Interviewer: What surface does this minibinder cover on Protein ImuA, from Rhodobacterales?

The target is: MPAAVSHLLTRQSHRGPKAPAVKVLEDVTFERGRAHEICGNARRTMAFAVGQAMVGNILWIRPSWAPGRLNPEGFMRFVDPGRIIMATPKRPEDLLWCTEEALRAGVIPLIVADLPGPPGLTAVRRLHLAAETGAELSAAPPLGLLLTPDKGGAPGVETRWSMRAAHVDTKAEAWVLDRVRARTSPEKRFYIKGLKEGFALTDGPVSDALAR

The starting binder, 66 residues long, is: MTLEEAKEKVLEPLDKLTEPNSLAVVEIPDEDDDDDDDDVFAALVYKGGKKKATLFLKGKTYEVSR

Structure prediction before any mutation:
Amino acid sequence: MPAAVSHLLTRQSHRGPKAPAVKVLEDVTFERGRAHEICGNARRTMAFAVGQAMVGNILWIRPSWAPGRLNPEGFMRFVDPGRIIMATPKRPEDLLWCTEEALRAGVIPLIVADLPGPPGLTAVRRLHLAAETGAELSAAPPLGLLLTPDKGGAPGVETRWSMRAAHVDTKAEAWVLDRVRARTSPEKRFYIKGLKEGFALTDGPVSDALAR
Amino acid sequence: MTLEEAKEKVLEPLDKLTEPNSLAVVEIPDEDDDDDDDDVFAALVYKGGKKKATLFLKGKTYEVSR
Repeated sequence: MPAAVSHLLTRQSHRGPKAPAVKVLEDVTFERGRAHEICGNARRTMAFAVGQAMVGNILWIRPSWAPGRLNPEGFMRFVDPGRIIMATPKRPEDLLWCTEEALRAGVIPLIVADLPGPPGLTAVRRLHLAAETGAELSAAPPLGLLLTPDKGGAPGVETRWSMRAAHVDTKAEAWVLDRVRARTSPEKRFYIKGLKEGFALTDGPVSDALAR
Repeated sequence: MTLEEAKEKVLEPLDKLTEPNSLAVVEIPDEDDDDDDDDVFAALVYKGGKKKATLFLKGKTYEVSR
């Protein structure tokens, strides 16, 4: 193997001091300065859980043509609505551009791209490069969350998670969270119940008896 | 909208970005019509004592500094 090819295959990243990964729940962590994917019908709830585990503003980027709006009554118990900056671009290409520029700027700790579908590998690689630039220019590297419908599938993301609602009757908020892809961690299923202003892991699926 | 018009129009919102270490996202309307190709989207950043606007116009990125 020629030395030039070896250099291309070897990542020589400067590993100066890093901010710790965002810990949402035990074993539910998100490396800063990277783009992560959250899919499933409760993906936005998971994004709020990540935001709750962080301080500072959240830039939420969503298509202007998408139905529905973020409803503060639905998320305010987890995240102060005053932390959320909304961007609603009119064109699909603007969604990824805005995400990339926000990551590159490095002044907002959490960037949520609420996407109509998974981006391609080239786009994800650009987002990682932008986040790396933002990390060099700030004390706290920015965290990118790509929210994608259904099963997702954005290639090149640091991790992929699937969050789906599993509520028990009208009395108990519950979710199933799957770690679908992570470079250094195996696939794993987590069961989550809602608290008054947060989330907790449970040992198995939430039942009516546990929610009481 | 021309690039020069977009650069001019972004200066006012950029000047209003007074909180240090902040970002704003703005859409610069094209007063002439609804031609989507002329729409401008801008990221405004105040960091390190400097203000910068990055504009996205017709698939290209441009910068304006203050």

Designer: It lays its strands across the target helix carrying Glu93, Asp94, Trp97 and Cys98. To one side is a positively charged target loop with Lys90 and Arg91, and to the other a nonpolar patch around Ala102, Val107 and Ile108. All structures and outcomes here are computed predictions, assessed at the interface rather than measured.

Interviewer: With that binder as the baseline, what does Phe41→Ile do in its second strand?

Designer: It gives a large predicted gain and becomes the baseline. Isoleucine keeps phenylalanine's contacts with target Pro89, Trp97 and Cys98 and adds Asp94. Binder Glu27 and Asp39 also gain hydrogen bonds to the target's charged loop, so the smaller, branched side chain may let the surfaces settle together.

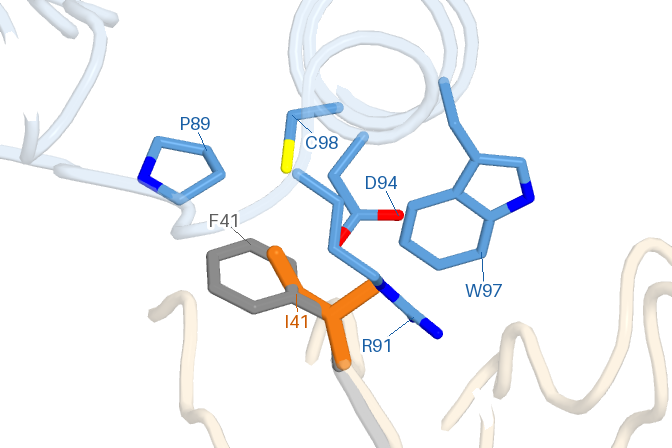
Phe41→Ile, with the old side chain gray, the new one orange, and target Pro89, Asp94, Trp97 and Cys98 blue. In every panel, a dashed line is a polar contact in that particular model; only those that persist from model to model count as bonds in the text.

Interviewer: And Lys47→Phe, further along that strand?

Designer: A large predicted loss. Lysine lies against target Val107 and Leu137 and hydrogen-bonds to the backbone of Ala105. Phenylalanine cannot donate that bond, a plausible cause, but the mutant cannot be placed reliably on the target.

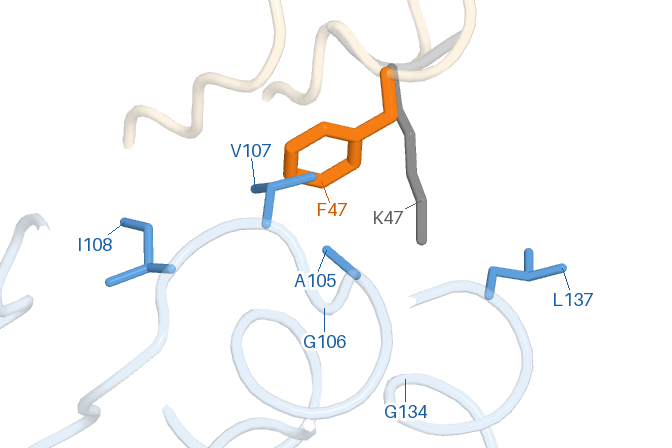
Lys47→Phe laid onto the baseline's pose, near target Ala105, Val107 and Leu137.

Interviewer: What about Phe56→Arg in the third strand?

Designer: That is a predicted gain, and it joins the baseline. Arginine rests against target Glu93 and Trp97 as phenylalanine does, and adds a salt bridge to Asp94. A long side chain with a positive tip seems well suited to an aromatic ring bordered by acids.

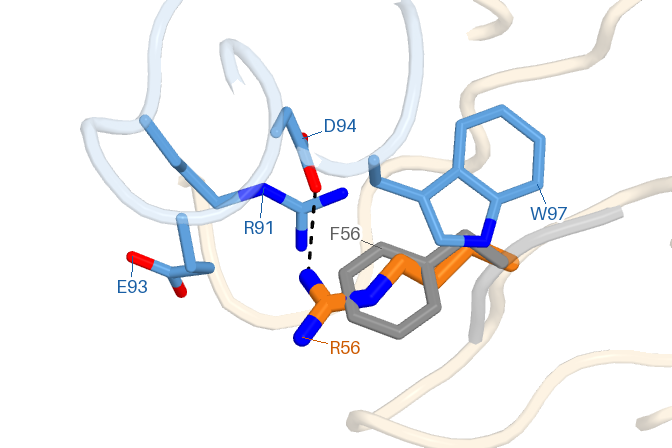
Phe56→Arg beside target Glu93, Asp94 and Trp97.

Interviewer: How does Glu27→Lys fare in the first strand?

Designer: The predicted loss is large. Glutamate touches target Lys90 and hydrogen-bonds to its backbone, though it sits near the like-charged Asp94. Lysine might be repelled by the positive loop, but the mutant's placement is too uncertain to show new contacts.

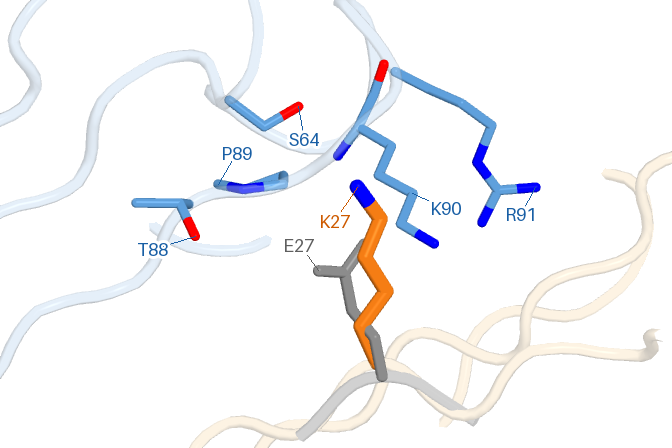
Glu27→Lys laid onto the baseline's pose, near target Pro89, Lys90 and Arg91.

Interviewer: And Leu23→Tyr, in the same strand?

Designer: The prediction is essentially unchanged, so leucine stays. Leucine nestles against target Ala102, Val107 and Ile108. Tyrosine trades Val107 for Ala105 and hydrogen-bonds to the Ala102 backbone, while binder Val45 and Lys47 lose their contacts with target Ala105. These changes may cancel out.

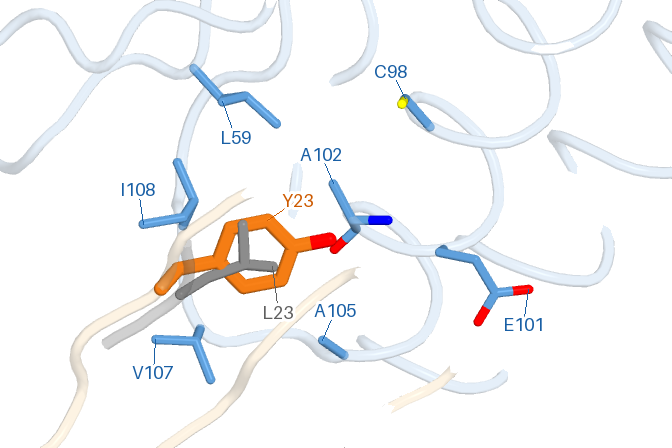
Leu23→Tyr among target Ala102, Ala105, Val107 and Ile108.

Interviewer: What happens with Ile41→Met?

Designer: It brings a predicted loss. Methionine still reaches target Pro89, Asp94 and Trp97 but not Cys98, and binder Glu27 loses its hydrogen bond to target Lys90. Isoleucine outdoes both methionine and phenylalanine, suggesting that shape matters beyond being nonpolar.

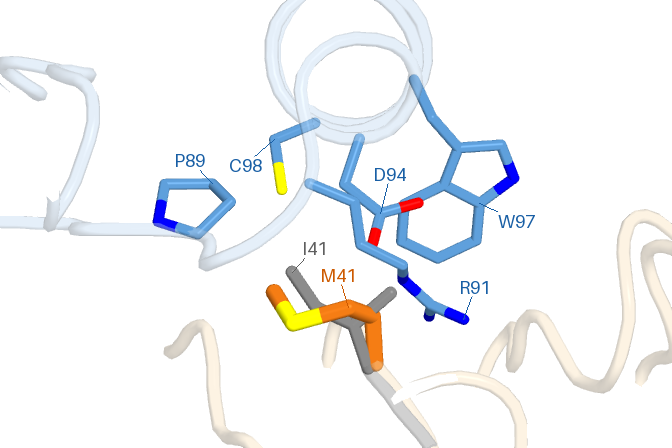
Ile41→Met with target Pro89, Asp94, Trp97 and Cys98.

Interviewer: In the binder's acidic loop, what does Asp37→Ala do?

Designer: It is predicted to be neutral, and aspartate stays. Both residues hydrogen-bond to target Arg91 through their backbone, which probably makes the side chain dispensable.

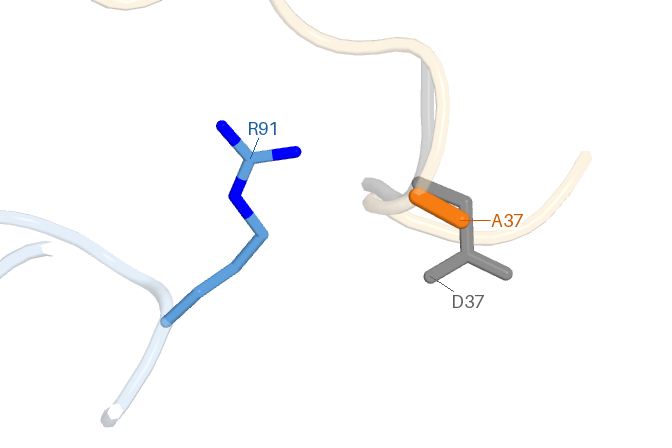
Asp37→Ala next to target Arg91.

Interviewer: How about Lys47→Arg?

Designer: Neither gain nor loss is predicted, so the baseline keeps lysine. Arginine preserves the packing against target Val107 and Leu137 and the hydrogen bonds to the backbones of Ala105 and Leu137, adding one to Gly106. Either long, positive hydrogen-bond donor appears to serve.

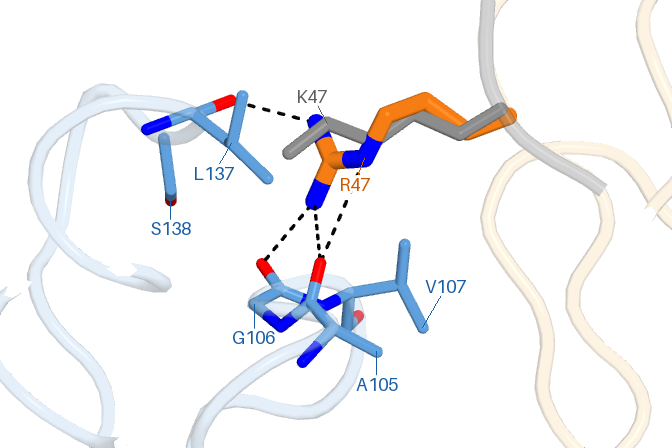
Lys47→Arg near target Ala105, Gly106, Val107 and Leu137.

Interviewer: And Leu23→Gly?

Designer: This mutant shows a large predicted loss. Where leucine fits against target Ala102, Val107 and Ile108, glycine only grazes Ile85, Val107 and Ile108. Contacts shift elsewhere too, with binder Glu27 losing a hydrogen bond to target Lys90 and binder Asp39 gaining a salt bridge to it. Since tyrosine is tolerated, the nonpolar patch seems to need a sizeable side chain over it.

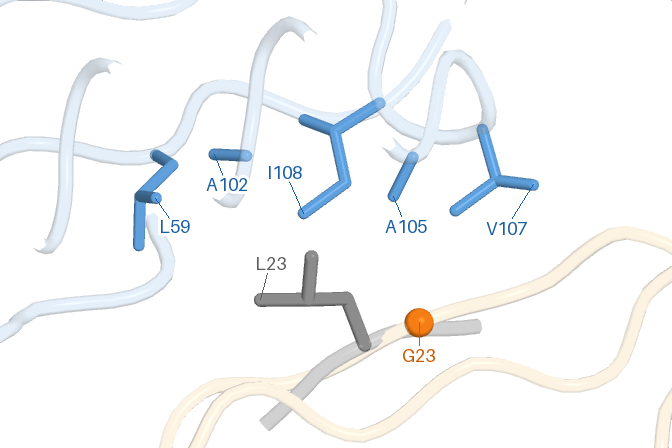
Leu23→Gly facing target Leu59, Ala102, Val107 and Ile108.

Interviewer: What comes of Asp36→Lys in the binder's loop?

Designer: The prediction stays about level, and the substitution is not kept. Despite the reversed charge, the backbone hydrogen bond to target Arg91 persists, so charge seems to matter little at this position.

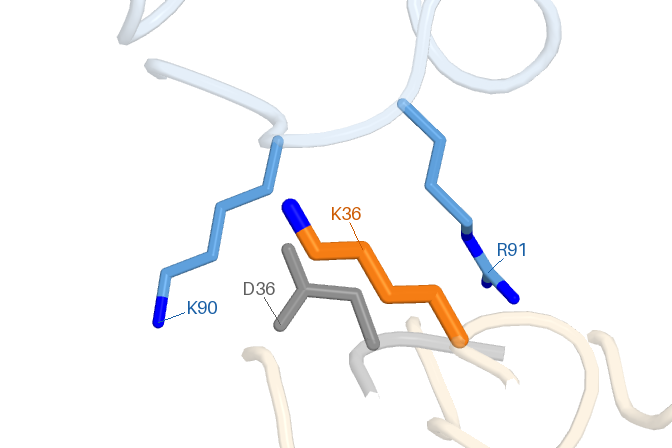
Asp36→Lys beside target Lys90 and Arg91.

Interviewer: And Ala43→Val in the second strand?

Designer: A predicted gain, which enters the baseline. Alanine touches only target Trp97, whereas valine also reaches Glu101, probably filling spare room along the helix. Binder Leu23 also picks up target Leu59, and binder Asp36 now leans on target Arg91.

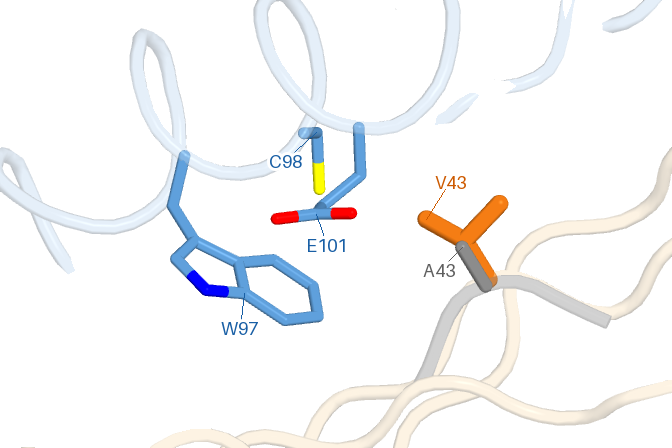
Ala43→Val with target Trp97, Cys98 and Glu101.

Interviewer: What does Arg56→Glu do?

Designer: The result is a predicted loss. Glutamate still touches target Trp97 and forms a salt bridge with Arg91, but it gives up Glu93 and puts a negative charge beside Asp94, arginine's partner. Binder Asp36 and Asp39 also lose contacts with target Arg91. Together with phenylalanine's result, this suggests that positive charge suits the spot.

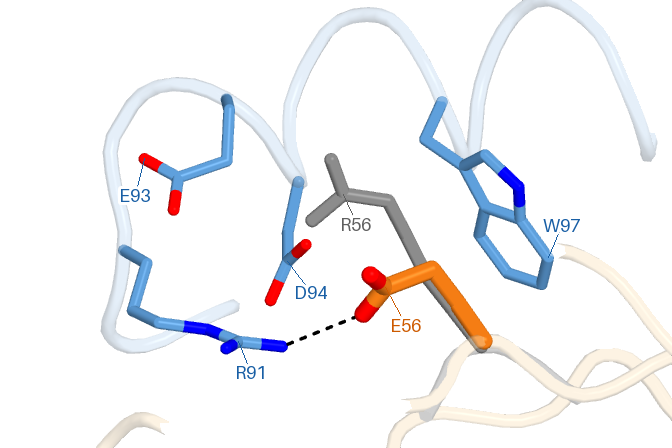
Arg56→Glu among target Arg91, Glu93, Asp94 and Trp97.

Interviewer: How does Glu27→Asn compare?

Designer: It makes little predicted difference, and glutamate remains. In this baseline, glutamate touches target Pro89 and hydrogen-bonds to the Lys90 backbone. Asparagine touches Lys90 and bonds to the backbone of target Thr88. Negative charge therefore looks optional, although lysine is poorly tolerated.

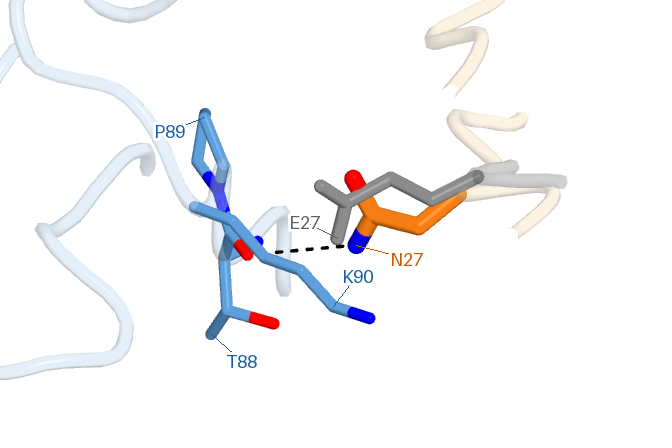
Glu27→Asn alongside target Thr88, Pro89 and Lys90.

Interviewer: And Asp38→Pro in the binder's loop?

Designer: It is roughly even in the predictions and is not carried forward. Aspartate only brushes target Arg91, while proline sits against Lys90. Binder Asp36 and Asp37 lose their backbone hydrogen bonds to target Arg91, so those bonds may contribute little, or the new contact may compensate.

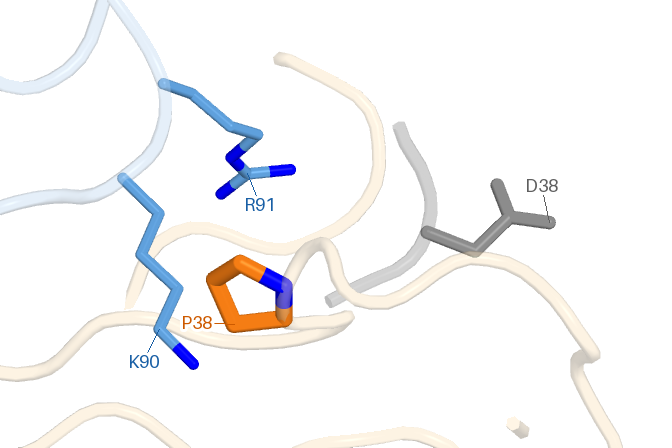
Asp38→Pro near target Lys90 and Arg91, with the old binder laid onto the new pose.

Interviewer: What about Ala42→Lys in the second strand?

Designer: It causes a large predicted loss. Both residues make only marginal contact with target Trp97. Elsewhere, binder Leu23 loses target Leu59 and binder Asp36 stops leaning on target Arg91, but these contacts do not explain so large an effect.

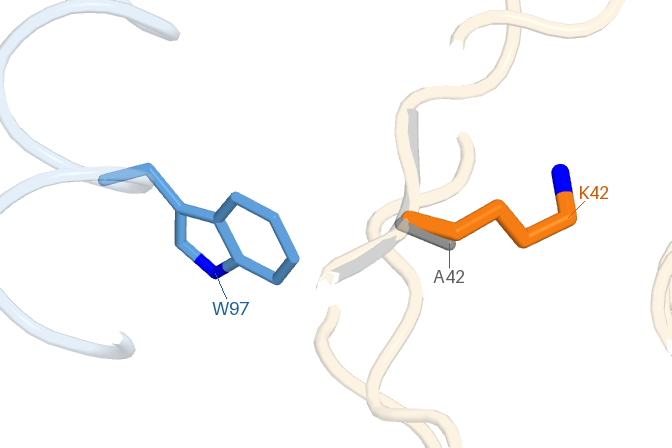
Ala42→Lys near target Trp97.

Interviewer: Which design ranks best overall?

Designer: The one combining Phe41→Ile, Phe56→Arg and Ala43→Val. It shows a large predicted gain over the start, and its interface is modelled with confidence.

Its sequence is: MTLEEAKEKVLEPLDKLTEPNSLAVVEIPDEDDDDDDDDVIAVLVYKGGKKKATLRLKGKTYEVSR

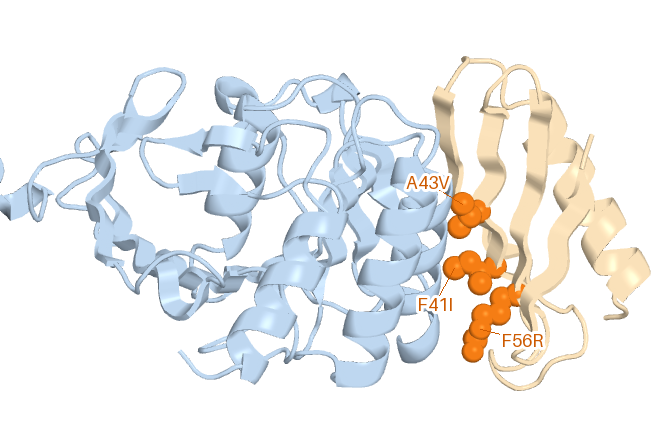
The final complex, with the target pale blue, the binder pale orange, and the substituted Ile41, Val43 and Arg56 side chains as orange spheres.

Interviewer: So what does this target want from a binder?

Designer: The predictions favor compact, branched, nonpolar side chains at binder positions 41 and 43, against the helix around target Trp97. At binder position 56 they favor arginine, which touches the same tryptophan and pairs with target Asp94.

On the flanks, they favor a bulky residue such as leucine or tyrosine at binder position 23 to cover the nonpolar patch. Lysine or arginine at 47 and glutamate or asparagine at 27 supply hydrogen bonds to the target's backbone. Binder loop positions 36 to 38 each tolerate the single substitution tried.

In the binder, the predictions argue against glycine at 23, lysine at 27 or 42, phenylalanine or methionine at 41, phenylalanine at 47 and glutamate at 56.